User: The target is a bacterial four-helix bundle protein. Where does this 79-residue minibinder sit on it?

Target: MTSRFQPPPIIKAAEHMAVEIENAVRRFARYHRYQIGSDLRARSQQVFINANNAWRERAEQARWVAVLVRDIDALKQLLQIGKRVGAFASFRQFEMLIRQAEELGMQAGGWRRRLREVSHAQNAQADGVAQRGKKLSTRTALAGANS

Starting binder: MSERVREIERLLDEVWEAAVAGKRALLNIIRMSGDEELRRRAIEASEALYKASKAIMAVLLEELEEAEEEARRERRRRS

Here is the predicted structure of the unmutated complex.
């Protein structure tokens, strides 16, 4: 059954990451908890909100996905800063979080690429070039999470 | 003063825990609700909750630093 009620995997993954960041920041030393920890909490929440908006608001989907990619990149940078200043209770906790953020980034980046490819195809089709009908088996470069 | 430091630390933990609990509830509403207006209000509430909790904790952290400094001065005078 394709659950129509169930959100795409990226939505649940983003929610889970936001909760895990709360758990990690709870264990930060006080100095870090209310500085870098506050930034981590805010960014992870925004990542989830942006992912949810991209899922639910189809008319603005391209905009939300672009914002989502940007915010995931920012979250990764904050995680690296947290690691560098020694804020995380364990290296394993940091590593699990950065891996989750990297996975989210690959998914969001692929999503953005697919939306851009659709947009480019629509613009090329509007030019009315008959030549496009001759590309019956072109390799689709739609895969391509190279970022 | 040592008691004052502990009291402020307790307040910081309480604000943090309340903010986390509210955030979890609001994110759940944002994910699950089919009502667009309710989701919009939950998003606004989550942003307001974050801003308020951050401001409260900043005030308490400033007060905590002052209490810790006073406690250090008292220890030097008594030892």
């Amino acid at each position: 059954m394709t659950s129509r009620f169930q959100p795409p995997p990226i939505i649940k993954a983003a929610e889970h990451m936001a909760v895990e960041i709360e758990n990690a920041v709870r264990r930060f030393a006080r100095y870090h908890r209310y500085q870098i920890g506050s930034d981590l909490r805010a960014r992870s929440q925004q990542v989830f909100i942006n992912a949810n908006n991209a899922w639910r608001e189809r008319a603005e989907q391209a905009r939300w996905v672009a914002v989502l990619v940007r915010d995931i990149d920012a979250l990764k940078q904050l995680l690296q800063i947290g690691k560098r200043v020694g804020a995380f209770a364990s290296f394993r906790q940091f590593e699990m979080l950065i891996r989750q953020a990297e996975e989210l980034g690959m998914q969001a980046g692929g999503w953005r690429r697919r939306l851009r490819e659709v947009s480019h195809a629509q613009n090329a089709q509007a030019d009315g070039v008959a030549q496009r009908g001759k590309k019956l088996s072109t390799r689709t470069a739609l895969a391509g999470a190279n970022s | 003063m040592s008691e004052r430091v502990r009291e402020i630390e307790r307040l910081l933990d309480e604000v943090w825990e309340a903010a986390v609990a509210g955030k979890r509830a609001l994110l759940n509403i944002i994910r699950m609700s089919g009502d667009e207006e309710l989701r919009r209000r939950a998003i606004e509430a989550s942003e307001a909750l974050y801003k308020a909790s951050k401001a409260i904790m900043a005030v308490l952290l400033e007060e905590l630093e002052e209490a810790e400094e006073e406690a250090r001065r008292e220890r030097r005078r008594r030892s």

Expert: Its two helices cover a mostly helical site, running from the target's Arg30, Arg33 and Tyr34 to its hydrophobic Phe48 and Ile49. All structures and outcomes here are computed, not measured experimentally.

User: What does the binder replacement Ser46Arg do?

Expert: It is predicted to weaken binding. Ser46, on the binder's second helix, hydrogen-bonds to target Gln45. The variant cannot be placed reliably, perhaps because arginine is too long here.

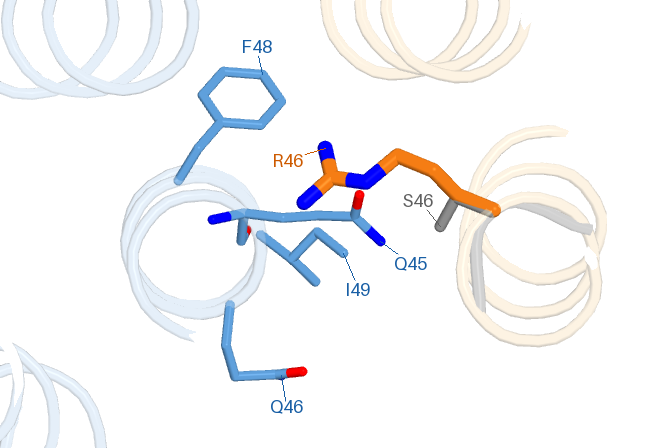
Ser46Arg overlaid on the earlier pose near target Gln45 and Ile49, with the old side chain gray, the new orange and target residues blue. In every panel, a dashed line is a polar contact in that particular model; only those that persist from model to model count as bonds in the text.

User: And Leu27Val/Leu61Val?

Expert: Predicted binding weakens. Leu27, on the first helix, rests against target Phe48, and Leu61, on the second, against target Arg30 and Tyr34. The shorter valines may not reach, though their placement is uncertain.

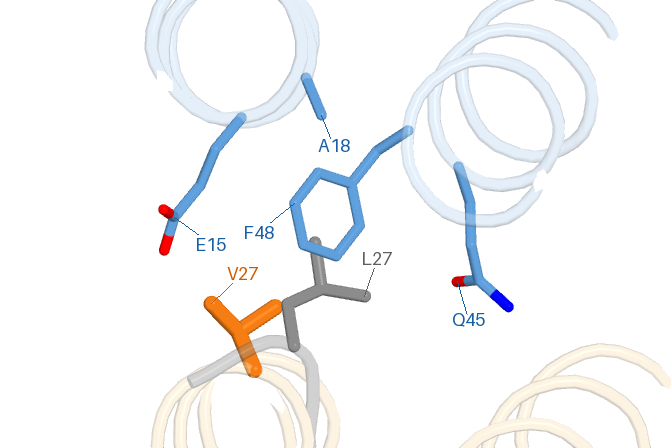
Leu27Val overlaid on the earlier pose near target Phe48.

User: What about Ile43Glu?

Expert: This is predicted to weaken binding. The second helix's Ile43 lies against target Ile49. No dependable complex emerges with glutamate, whose charge probably suits that hydrophobic patch poorly.

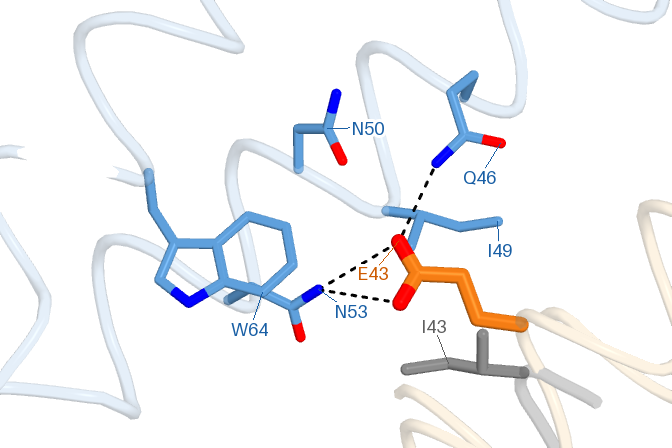
Ile43Glu beside target Ile49 and Asn53.

User: How does Trp16Asp fare?

Expert: Binding is expected to weaken. Trp16 spreads its ring from the first helix across target Arg26 and Arg41. Aspartate presumably cannot cover that surface, and the binder's position becomes uncertain.

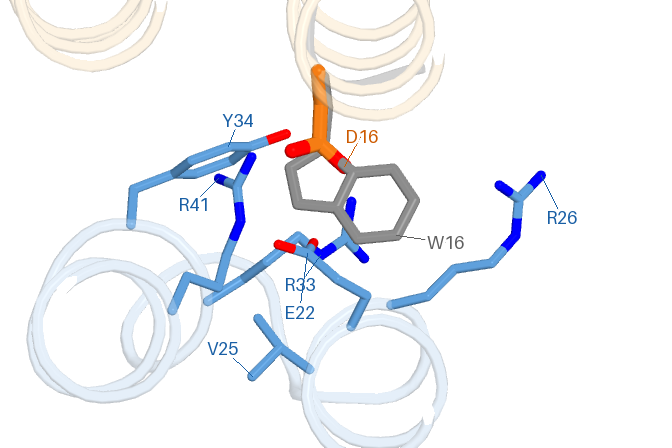
Trp16Asp overlaid on the earlier pose near target Arg26 and Arg41.

User: And Ile30Arg?

Expert: The prediction is weaker binding. Ile30, late in the first helix, contacts target Phe48 and Asn52. Burying a charge there is probably costly, though there is no reliable arrangement to inspect.

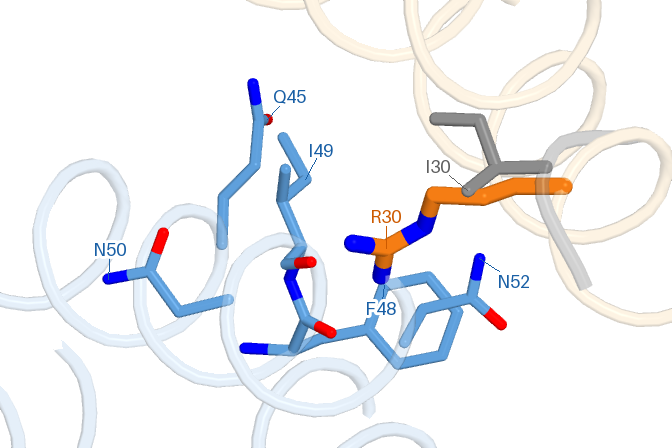
Ile30Arg overlaid on the earlier pose near target Phe48 and Asn52.

User: What happens with Ile30Gln/Leu61Tyr?

Expert: Together they are predicted to weaken binding. One hydrophobic contact residue turns polar and another grows bulkier. The variant finds no convincing fit, and either replacement could be responsible.

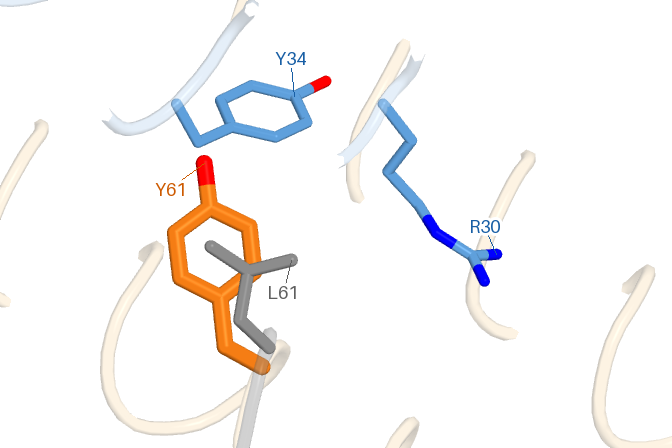
Leu61Tyr overlaid on the earlier pose near target Arg30 and Tyr34.

User: And Leu61Glu/Glu68Lys?

Expert: Modelled binding weakens. Leu61 offers target Tyr34 a nonpolar surface, while Glu68, farther along the second helix, forms a salt bridge with target Arg30. The new charges plausibly spoil both, although the resulting geometry is unclear.

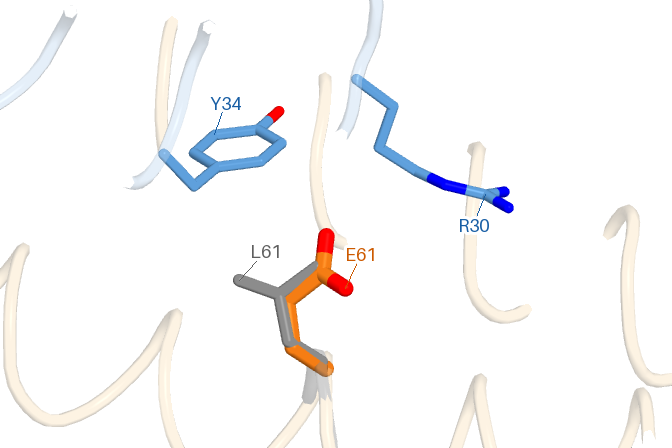
Leu61Glu overlaid on the earlier pose near target Arg30 and Tyr34.

User: What does Lys23Gln/Met32Lys do?

Expert: This first-helix pair is predicted to strengthen binding, so it replaces the start as the working design. Gln23 keeps Lys23's contact with target Gln45 but gives up its salt bridge to target Glu22, which binder Arg24 takes over. Position 32 stays peripheral. Binder Leu27 gains target Ile49, Lys54 pairs with target Asp39, and Ser46 loses its hydrogen bond. Neither replacement can be credited alone.

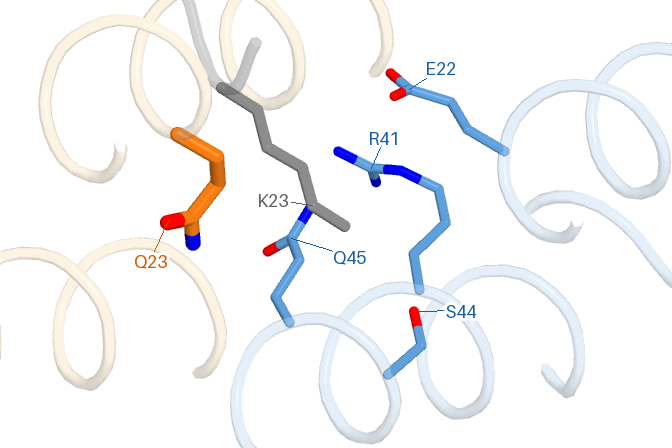
Lys23Gln beside target Glu22 and Gln45.

User: How does Trp16Asp behave in this background?

Expert: It again weakens predicted binding. Here the ring touches target Val25, Arg33, Tyr34 and Arg41. Without it the binder has no clear placement, suggesting that it is an anchor.

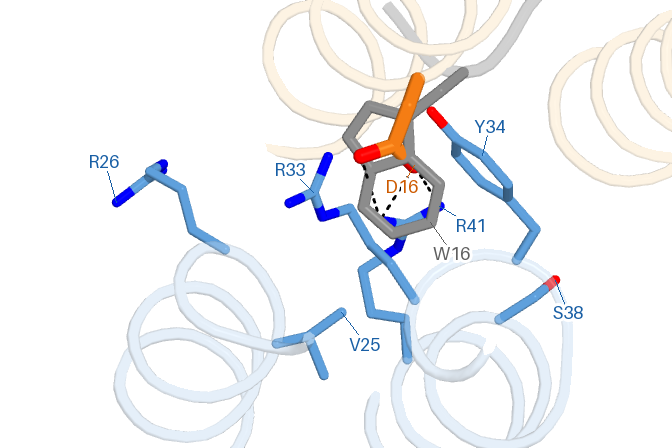
Trp16Asp beside target Val25, Arg33, Tyr34 and Arg41.

User: And Leu61Tyr alone?

Expert: Binding is predicted to weaken. Leucine sits against target Tyr34 and Gln35, whereas tyrosine meets target Tyr31 instead, apparently a poor exchange.

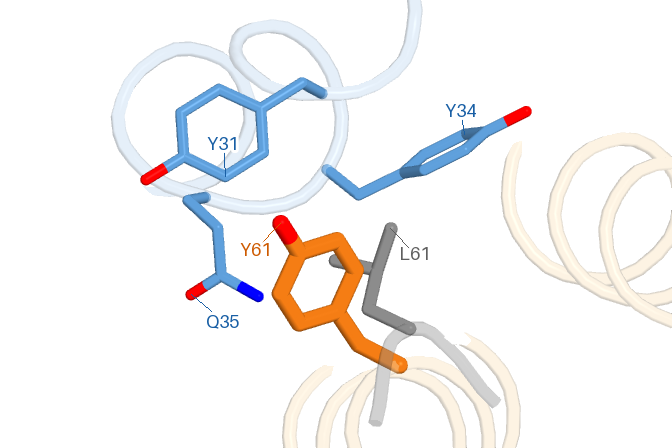
Leu61Tyr beside target Tyr31, Tyr34 and Gln35.

User: What about Lys54Glu?

Expert: It is predicted to strengthen binding greatly and joins the working design. This second-helix position trades a salt bridge with target Asp39 for a hydrogen bond to target Ser38. That hardly explains so large a gain, though removing positive charge may suit this arginine-rich site.

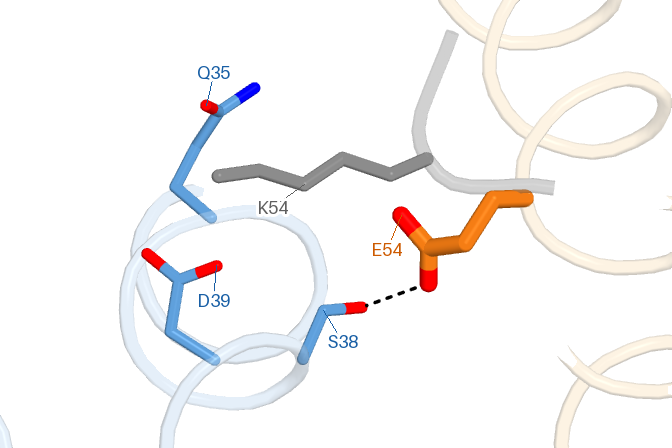
Lys54Glu beside target Ser38 and Asp39.

User: How does the round with Glu9Tyr/Tyr50Val go?

Expert: Predicted binding weakens sharply. Glu9, on the first helix, forms a salt bridge with target Arg30, and Tyr50, on the second, leans on target Ala42. Lost charge pairing, altered packing or both may explain why no trustworthy complex emerges.

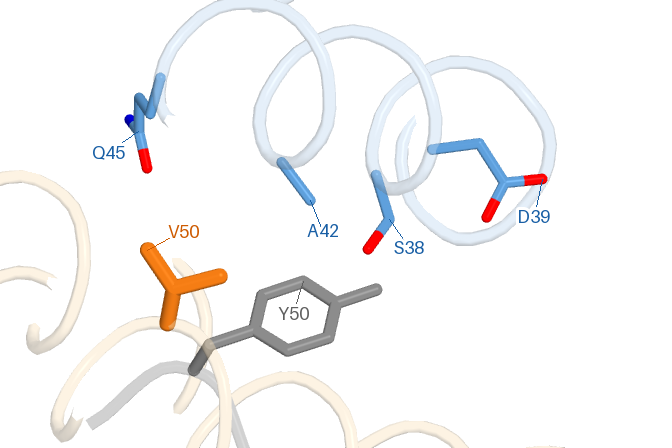
Tyr50Val beside target Ala42 and Gln45.

User: And Leu12Ile/Arg31Lys?

Expert: These first-helix replacements are predicted to weaken binding greatly. Ile12 still meets target Tyr34, and Lys31 keeps the salt bridge to target Glu15 but loses target Ile11. Binder Tyr50 gains contacts, while Gln23 leaves target Gln45 and Ile30 loses its backbone hydrogen bond to target Asn52. Exact shape seems to matter even when chemistry is conserved.

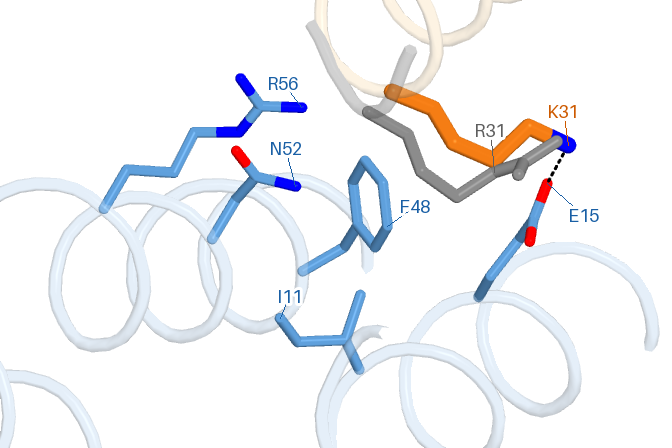
Arg31Lys beside target Ile11, Glu15 and Phe48.

User: What about Arg31Ser?

Expert: Weaker binding is predicted. Serine still touches target Phe48 but loses target Ile11, Glu15 and Arg56, and binder Ile30 again loses its backbone hydrogen bond. Arginine's reach and charge probably both help.

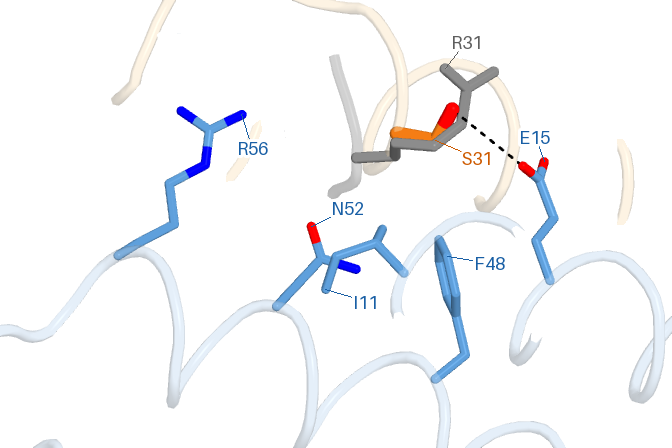
Arg31Ser beside target Glu15, Phe48 and Arg56.

User: And Ser46His/Tyr50Thr?

Expert: The pair is predicted to strengthen binding and enters the working design. Where Ser46 only grazes target Gln45 and Ile49, histidine nestles against both and hydrogen-bonds to the glutamine. Thr50 largely withdraws from target Ala42, Gln23 gains a hydrogen bond to target Arg41, and Glu54 now lies near the like-charged target Asp39. Histidine's compact ring may fit where arginine does not, but its effect is not isolated.

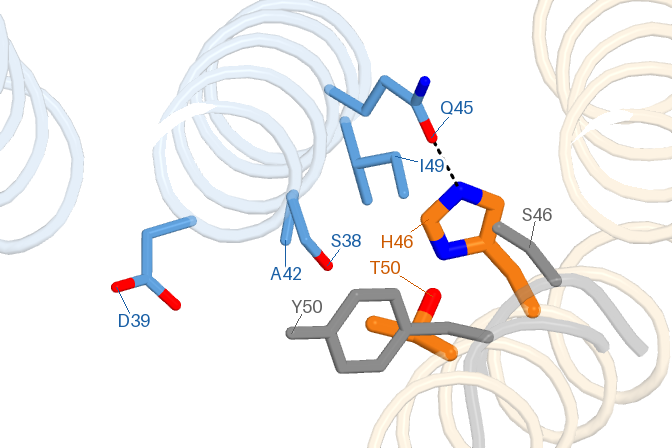
Ser46His/Tyr50Thr beside target Ala42, Gln45 and Ile49.

User: What does Leu12Val/Asp13Ile do?

Expert: Binding is expected to weaken substantially. Val12 retains target Tyr34, but Ile13 loses aspartate's salt bridge to target Arg33 and backbone hydrogen bond to target Tyr34. The binder shifts, losing some contacts at Ile30 and His46. Removing Asp13 is a plausible cause, though valine may contribute.

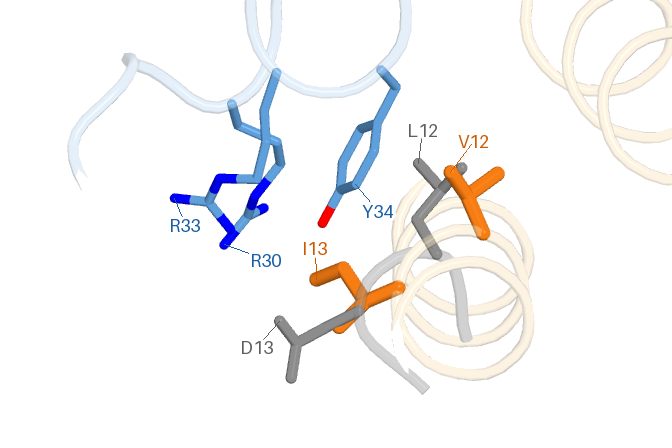
Leu12Val/Asp13Ile beside target Arg33 and Tyr34.

User: And Arg39Val/Glu54Ile?

Expert: Predicted binding is essentially unchanged, so the working design stays. On the second helix, Arg39 lies against target Arg56 and Glu54 near target Asp39. The replacements remove both like-charge pairings but make little contact, while binder Thr50 settles against target Ala42. Reduced repulsion may offset lost packing.

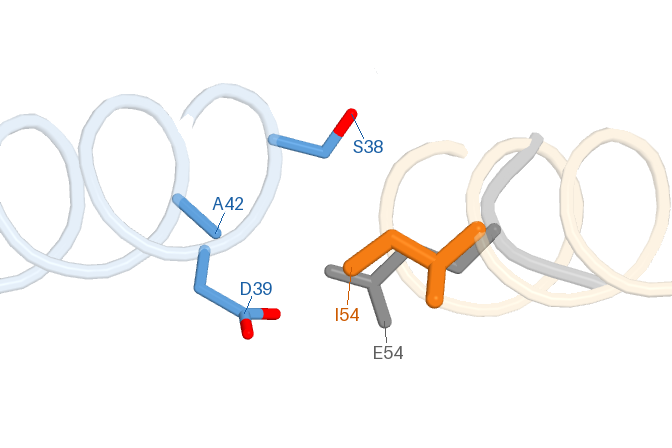
Glu54Ile beside target Ser38, Asp39 and Ala42.

User: Which design is best overall?

Expert: The one carrying Lys23Gln/Met32Lys/Ser46His/Tyr50Thr/Lys54Glu, which has a confidently modelled interface and is predicted to bind far more strongly than the start.

Its sequence: MSERVREIERLLDEVWEAAVAGQRALLNIIRKSGDEELRRRAIEAHEALTKASEAIMAVLLEELEEAEEEARRERRRRS

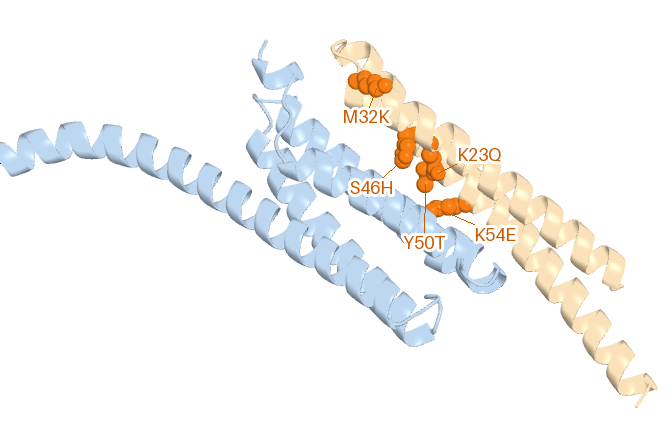
The final complex, with the target pale blue, the binder pale orange and side chains that differ from the start as orange spheres.

User: What does this target want from a binder?

Expert: The predictions favor two well-packed patches. Around target Tyr34, they favor a broad aromatic at binder position 16 and leucine at 61, supported by Leu12 and Met57. Around target Phe48 and Ile49, they favor the binder's aliphatic Leu27, Ile30 and Ile43, with Arg31 reaching target Glu15.

Between the patches, the best design places hydrogen-bonding Gln23 and His46 against target Gln45, although each arrives with a partner replacement. Its acidic Glu9, Asp13 and Glu17 pair with the target's arginines, and glutamate is strongly preferred to lysine at binder position 54, where a negative charge may not be essential.

In the binder, the predictions argue against shrinking Trp16 or Arg31, putting charges at 30 or 43, and placing arginine at 46 or tyrosine at 61. They also caution against judging by one charge pair, since losing a salt bridge can accompany a gain, and removing an apparent repulsion need not help.